# Mutating a minibinder against a Bacillus group-specific protein

The target is a group-specific protein from Bacillus, or possibly one domain of it: MMNKNNRSQRLLKLLEANRKRHKPTHGALYDECICVLGAETKELSPERGSEIYKLLNDSYPFEWWGRISWNKVSLKHAIDSMNPISHLIPLESKVYILWSTGPTPVLYANLNDILRNIGDVTAVGSDTYLFCPNNFVIEFYHEGEIMIGFGKDRI

The starting minibinder: KSLLDYLKELAEIVSSDSPNKQEQIEEVLDKAGKSLGGDEIAFQIVKSYAKLLQFKNKIKELIESGDKNSEKEIRKYIHWIEEEAEILKFLLSQ

Computed backbone of the complex, before any changes:
Amino acid sequence: MMNKNNRSQRLLKLLEANRKRHKPTHGALYDECICVLGAETKELSPERGSEIYKLLNDSYPFEWWGRISWNKVSLKHAIDSMNPISHLIPLESKVYILWSTGPTPVLYANLNDILRNIGDVTAVGSDTYLFCPNNFVIEFYHEGEIMIGFGKDRI
Amino acid sequence: KSLLDYLKELAEIVSSDSPNKQEQIEEVLDKAGKSLGGDEIAFQIVKSYAKLLQFKNKIKELIESGDKNSEKEIRKYIHWIEEEAEILKFLLSQ
């Protein structure tokens, strides 16, 4: 039986090969996202990004198609806008930004800066994850649903 | 139970008038993941096709709404279609 870690690595290799064939750059929307987030935002190397993807997949249960299995997450909130987030998590948090397309680099940025520019961030890819290890994740799903989940180590 | 069967089922769901399209699509994706097993390429084709159909349908809805201020949202979905189409093109070449 193929485990979650093995599948993630095969998928990343497949998407990496596709990226190398087609793009010397990450695209205009990614460049705009980097620009609006500012100089404190860090772009991770592919190796470091893969480690963060693995950590995300190890921290939350995922469906086969790559969405978090929200029925298996006990502490969660569905939200309709950005306003409730300030009441649920500290906006000064640093988080990783992961997009559903593996070739796009993982970013590390201030949550407040991300939320102020959320339109530019979520436009880069159809699904966006804002991930703070051992704390929380925010999923922006391509159908428009926004979900916040909390890790097991946070009571 | 074949790749083509799943693609046909997805097209039928998206073209329908069902109020539960998202749930129906996710059910197909779950079945495809279990049925296609370790054939990651086949499953990723199913997933990418589902997303392309959904984005196309969203653009159609935005056009039909008549809201002239939908251009930014339409351009976003066009971008997402372009990214997904590149993934699908790569997968089909494997």

All structures and binding changes here are computed rather than measured, reflecting how a structure prediction model rates each variant's interface.

1. E26->Y, in the binder's second helix, is expected to reduce affinity sharply. The glutamate rests against target W65, forms a salt bridge with R67 and hydrogen-bonds to Y141. Tyrosine only leans on Y141, and binder Q22 also loses its hydrogen bond to target E145. A neutral ring seems a poor substitute for a carboxylate beside an arginine. The starting design remains the incumbent.

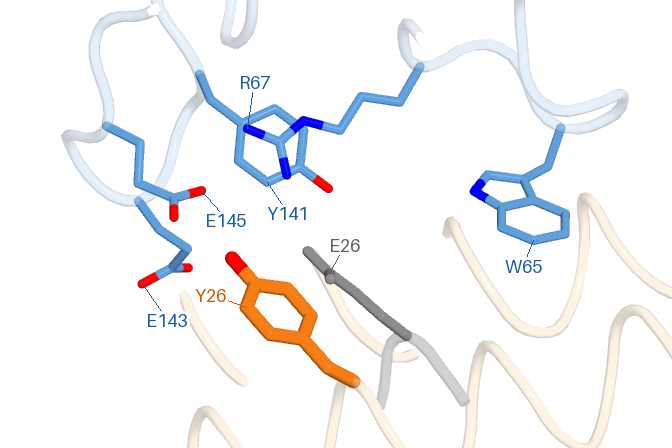
E26->Y, with the old side chain in gray, the new one in orange, and target W65, R67, Y141, E143 and E145 in blue. Each close-up shows one of several predicted models, with close polar atoms joined by dashes; the discussion ignores those that don't recur across predictions.

2. With F90->R in the fourth helix, predicted affinity is about unchanged. Phenylalanine lies against target A17, N18 and R21, while arginine finds no lasting partner. The ring's contacts apparently contribute little. The incumbent keeps F90.

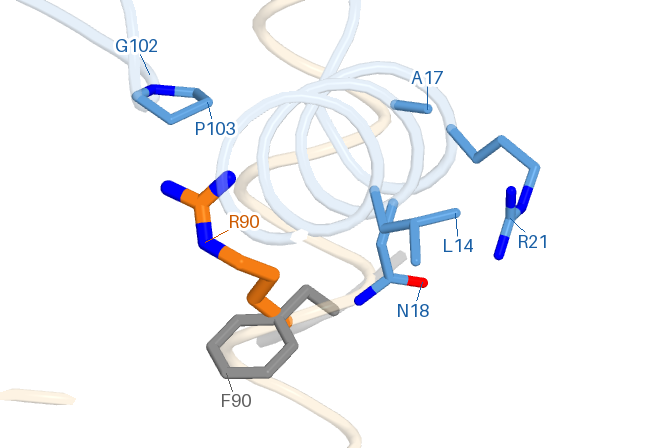
F90->R near target L14, A17, N18 and R21.

3. L29->Y, in the second helix, is expected to enhance affinity. Leucine touches only target W65. Tyrosine lies against both W64 and W65, and its backbone hydrogen-bonds to W64. Binder K47 now reaches W64 too, although F43 leaves W65 and Q54 loses a hydrogen bond to target E143. Engaging both tryptophans plausibly outweighs those losses. This mutant becomes the incumbent.

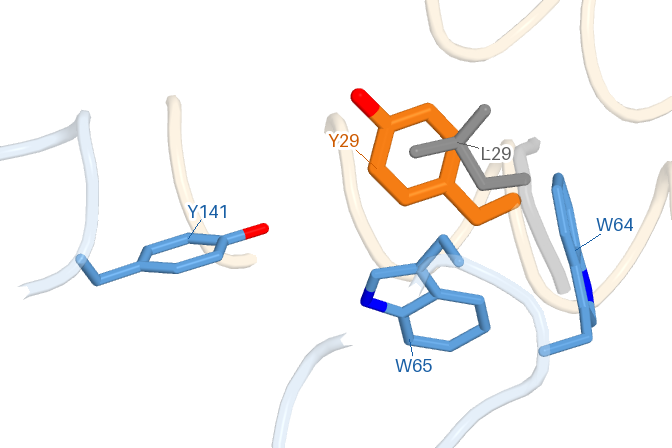
L29->Y beside target W64, W65 and Y141.

4. The third-helix mutation F55->T underperforms in silico. Phenylalanine covers target S126 and H142, whereas the short threonine makes no consistent contact. New links from binder Q54 to target H142 and from binder R75 to target E32 do not make up the difference, suggesting that this patch needs a side chain with reach and a broad face. F55 stays.

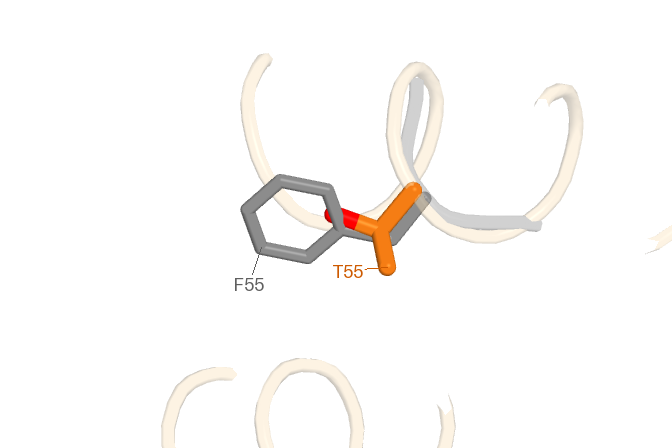
F55->T, with the old binder laid onto the new pose and no target residue close enough to draw.

5. Predicted affinity falls with Q44->F, also in the third helix. Glutamine just grazes target W64, and phenylalanine settles against target L11 instead. Pairing a ring with a leucine looks chemically reasonable, so the contacts do not explain the drop. The mutation is not kept.

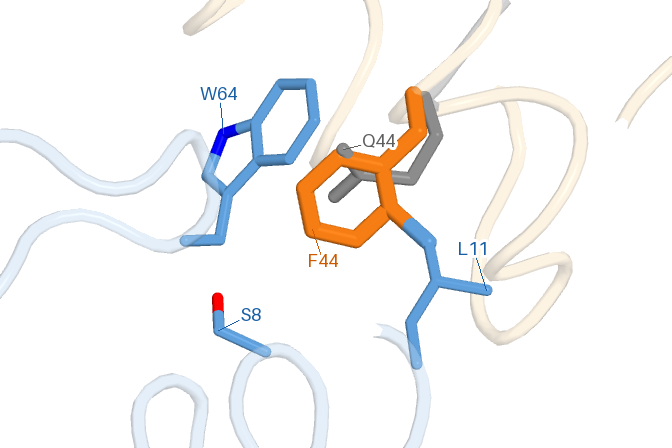
Q44->F with target S8, L11 and W64, the old binder laid onto the new pose.

6. Q44->E is expected to hurt binding. Glutamate also trades the light touch on W64 for contact with target L11, a greasy neighbor with nothing to offer a charge. Binder Y29 and K47 both lose hold of W64, while F43 returns to W65. Since a ring and an acid both fare worse, glutamine may simply fit best of the three beside the tryptophans. Q44 is retained.

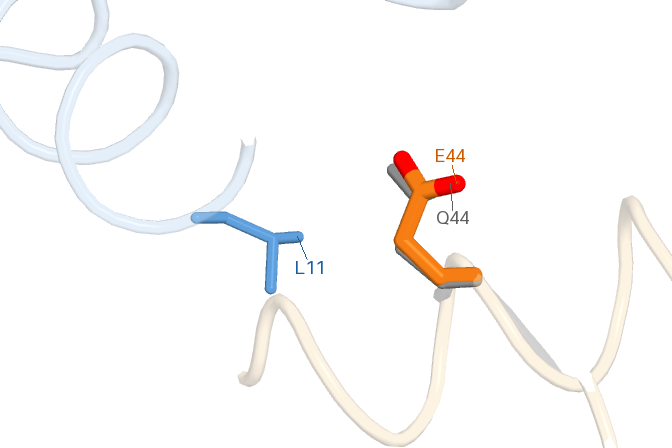
Q44->E next to target L11, the old binder laid onto the new pose.

7. The Y29->F mutant is expected to be a much weaker binder. Phenylalanine keeps the contact with target W65, but the packing and backbone hydrogen bond with W64 disappear, as does binder K47's contact there. Only a hydroxyl has been removed, yet the lost bond belonged to the backbone, so the hydroxyl may act indirectly by influencing how the ring and helix sit. The incumbent keeps its tyrosine.

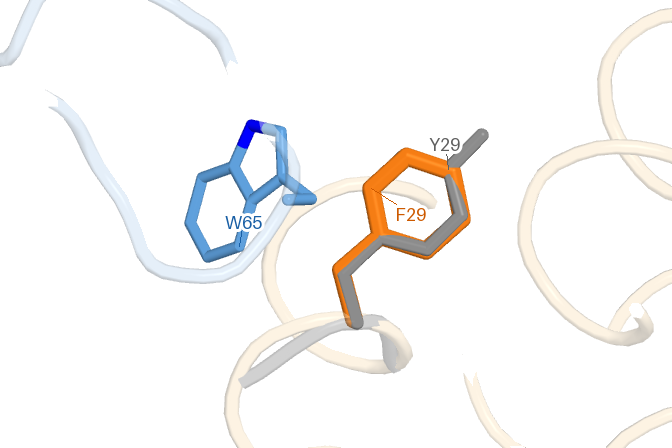
Y29->F beside target W65, the old binder laid onto the new pose.

8. D30->L, in the second helix, leaves predicted affinity essentially where it was. Aspartate only brushes target W65, and leucine makes fuller contact with it. Extra hydrophobic surface on this side of the tryptophan seems to be tolerated without being rewarded. D30 stays.

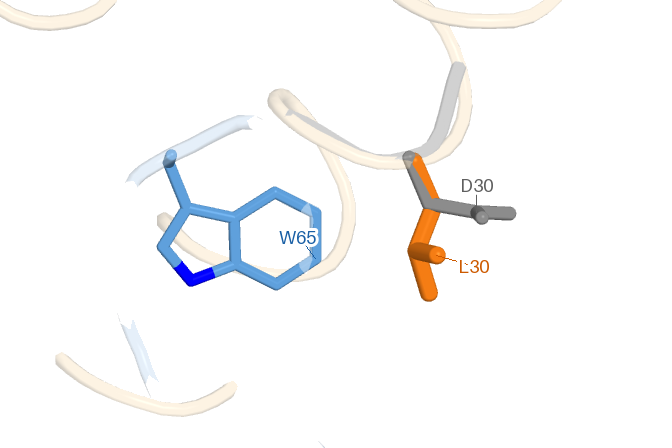
D30->L beside target W65, the old binder laid onto the new pose.

9. E83->V, in the fourth helix, is expected to reduce affinity. The glutamate has no regular target partner in the incumbent, and valine merely skims target T101. The visible losses are elsewhere, as binder Y29 and K47 let go of target W64. Valine is less at home in a helix than glutamate, which might disturb the fit, but the local contacts offer no explanation. E83 remains.

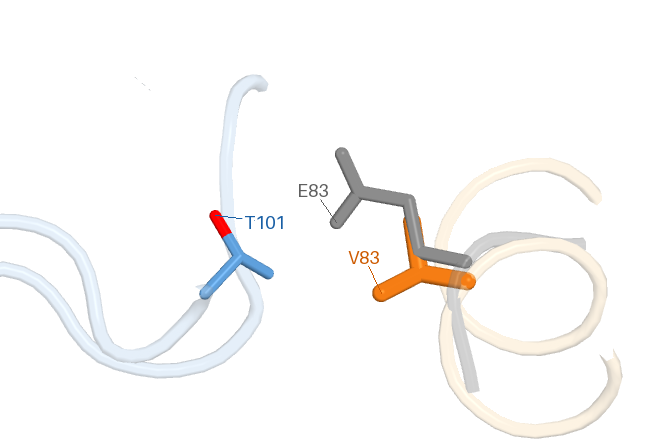
E83->V near target T101, the old binder laid onto the new pose.

10. Predicted affinity falls steeply with H79->R in the fourth helix. Histidine sits against target L29 and hydrogen-bonds to the backbone of target V124. Arginine preserves the L29 contact but not the bond. The salt bridge between binder K72 and target D120 also goes, along with K47's contact with W64. The compact ring probably places its polar group at a distance that the long arginine matches poorly. H79 is kept.

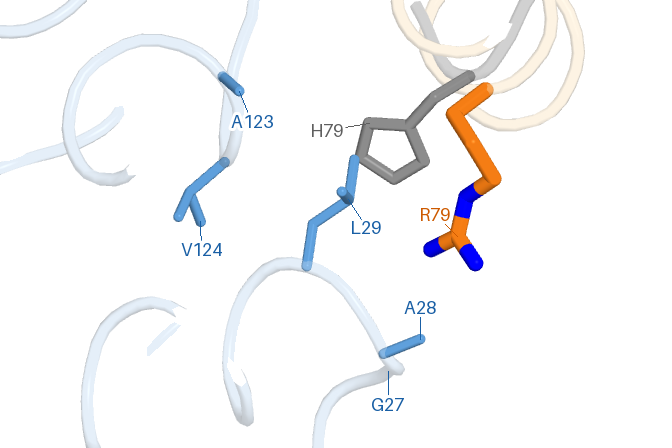
H79->R among target G27, A28, L29, A123 and V124.

11. The binder mutation Y29->E underperforms badly in silico. Where tyrosine engages target W64 and W65, glutamate holds on to nothing, and the binder shifts on the target. Binder K47 loses both its contact with W64 and its hydrogen bond to the W65 backbone. A charged side chain appears ill suited to this aromatic surface. The incumbent stands.

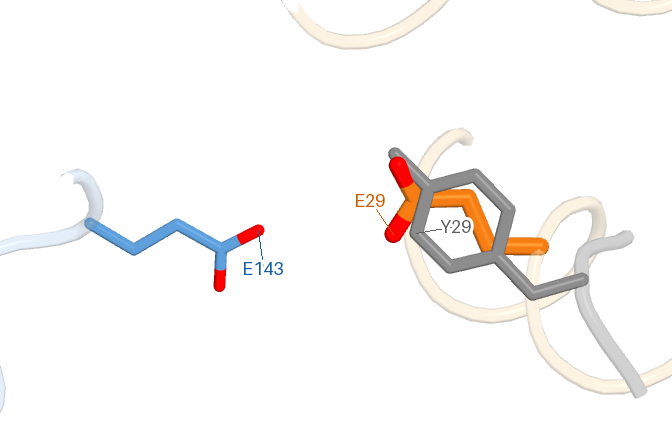
Y29->E with target E143, the old binder laid onto the new pose.

12. E26->L is expected to give a weaker binder. Leucine maintains the contact with target W65 but cannot form glutamate's salt bridge with R67, and binder K47 slips off W64. Both substitutions at position 26 give up that charge pair, which points to the acid as the useful feature. Keeping W65 may be why leucine seems to cost less than tyrosine did. E26 stays.

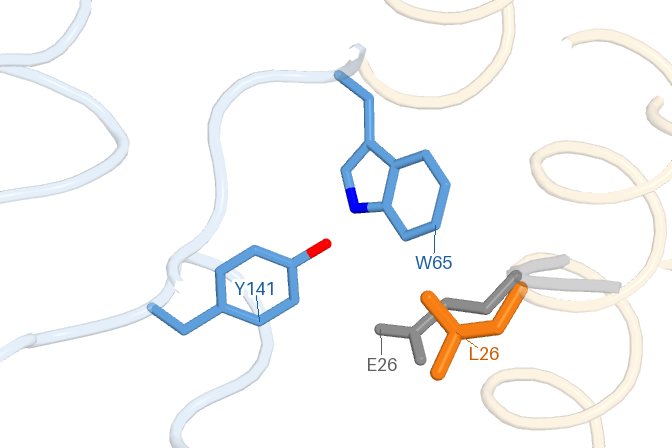
E26->L beside target W65 and Y141, the old binder laid onto the new pose.

13. With I25->N in the second helix, predicted affinity drops a long way. Isoleucine has no persistent contact with the target, and asparagine only just reaches target E143. Nearby, however, binder E26 comes off W65 and Y29 loses its packing and hydrogen bond with W64. The isoleucine may support the helix that presents these residues, a job for which a small polar side chain is poorly equipped. I25 is retained.

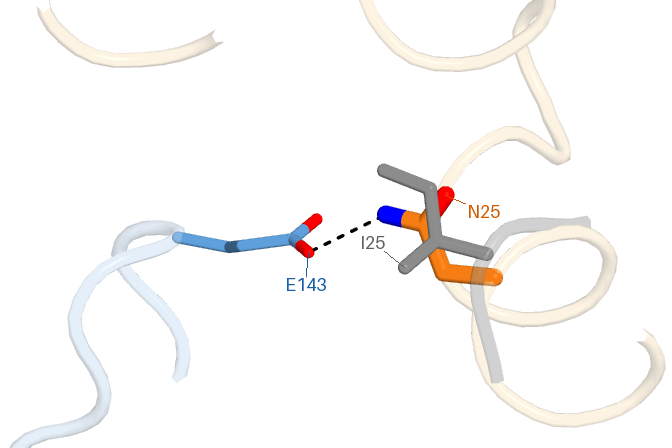
I25->N near target E143, the old binder laid onto the new pose.

14. The binder mutation Y29->V is expected to hurt affinity. Valine still touches target W64 and W65 but lacks the backbone hydrogen bond to W64. Binder E26 swaps its R67 salt bridge for hydrogen bonds to W65 and Y141, while K47 loses W64 and its bond to the W65 backbone. Reaching both tryptophans may explain why valine suffers less than phenylalanine or glutamate, but only tyrosine also secures the hydrogen bond. Y29 stays.

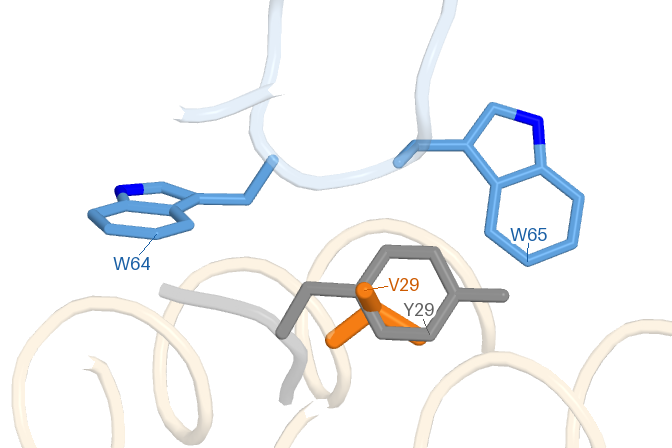
Y29->V beside target W64 and W65, the old binder laid onto the new pose.

15. Predicted affinity falls with the third-helix charge reversal K51->E. Lysine hydrogen-bonds to target S126, forms a salt bridge with D127 and lies along H142. Glutamate keeps only the H142 contact and puts a negative charge near D127, a likely source of repulsion. Binder Y29 and K47 also lose W64, and a new salt bridge from binder E86 to target R21 does not compensate. The incumbent keeps K51.

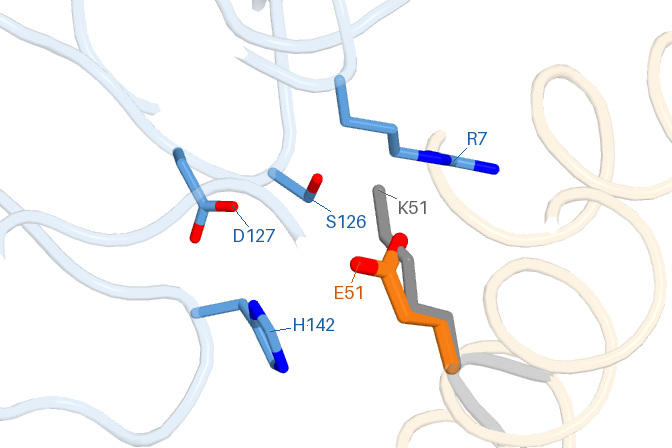
K51->E with target R7, S126, D127 and H142, the old binder laid onto the new pose.

16. F43->L, in the third helix, outperforms the incumbent in silico. Both side chains rest against target W64, so the contacts alone do not account for the gain. One possibility is that the smaller, more flexible leucine fits better around a tryptophan that binder Y29 and K47 also touch. This mutant becomes the incumbent, carrying Y29 forward alongside L43.

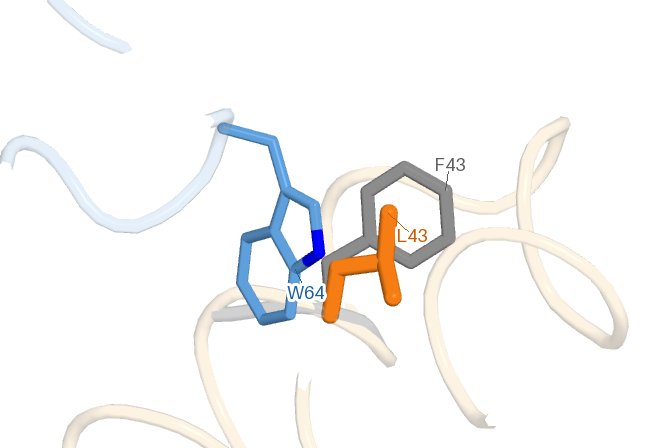
F43->L beside target W64, the old binder laid onto the new pose.

17. F90->P makes no appreciable difference to predicted affinity. In the incumbent, phenylalanine lies against target L14, L15 and N18, and proline keeps none of these contacts. Binder L91 also leaves L15, and binder E83 loses its salt bridges to target R19 and K23. As with arginine at this position, the indifference suggests that the end of the fourth helix is peripheral. F90 is kept.

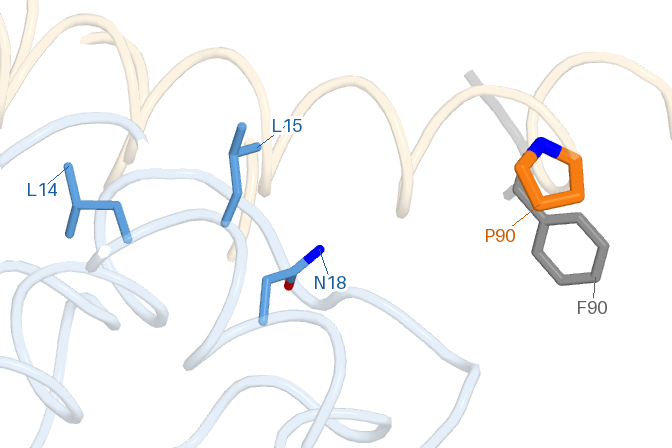
F90->P near target L14, L15 and N18.

The best design overall is mutant 16, which combines L29->Y and F43->L. It has a confidently modelled interface and is predicted to bind far better than the starting design.

Its sequence: KSLLDYLKELAEIVSSDSPNKQEQIEEVYDKAGKSLGGDEIALQIVKSYAKLLQFKNKIKELIESGDKNSEKEIRKYIHWIEEEAEILKFLLSQ

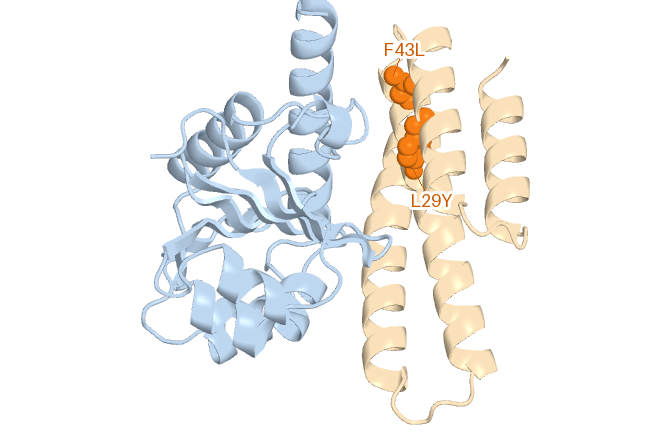
The final complex, with the target in pale blue, the binder in pale orange and the side chains that differ from the start as orange spheres.

What does this target want from a binder? The predictions favor a close fit around its W64 and W65. On the binder, that means tyrosine at position 29, leucine in preference to phenylalanine at 43, and glutamate at 26 to pair with target R67. Binder K47 touches both tryptophans, though it was never mutated. Isoleucine at 25 and glutamine at 44 are worth preserving despite their limited contact with the target.

The other sensitive region is the target's stretch from A123 to D127, together with H142. Here the predictions favor histidine at binder position 79 for the V124 backbone, a broad ring at 55 over S126 and H142, and lysine at 51 near S126 and D127. Binder W80 also spans this patch but is untested.

The models argue against an acid at binder positions 29, 44 or 51, removing the acid at 26, shrinking F55, lengthening H79 to arginine, or putting valine at 83. Positions 30 and 90 tolerate the substitutions tried. Many of the mutants expected to bind more weakly loosen the hold on target W64, even from a distance, so that contact is worth checking after any mutation.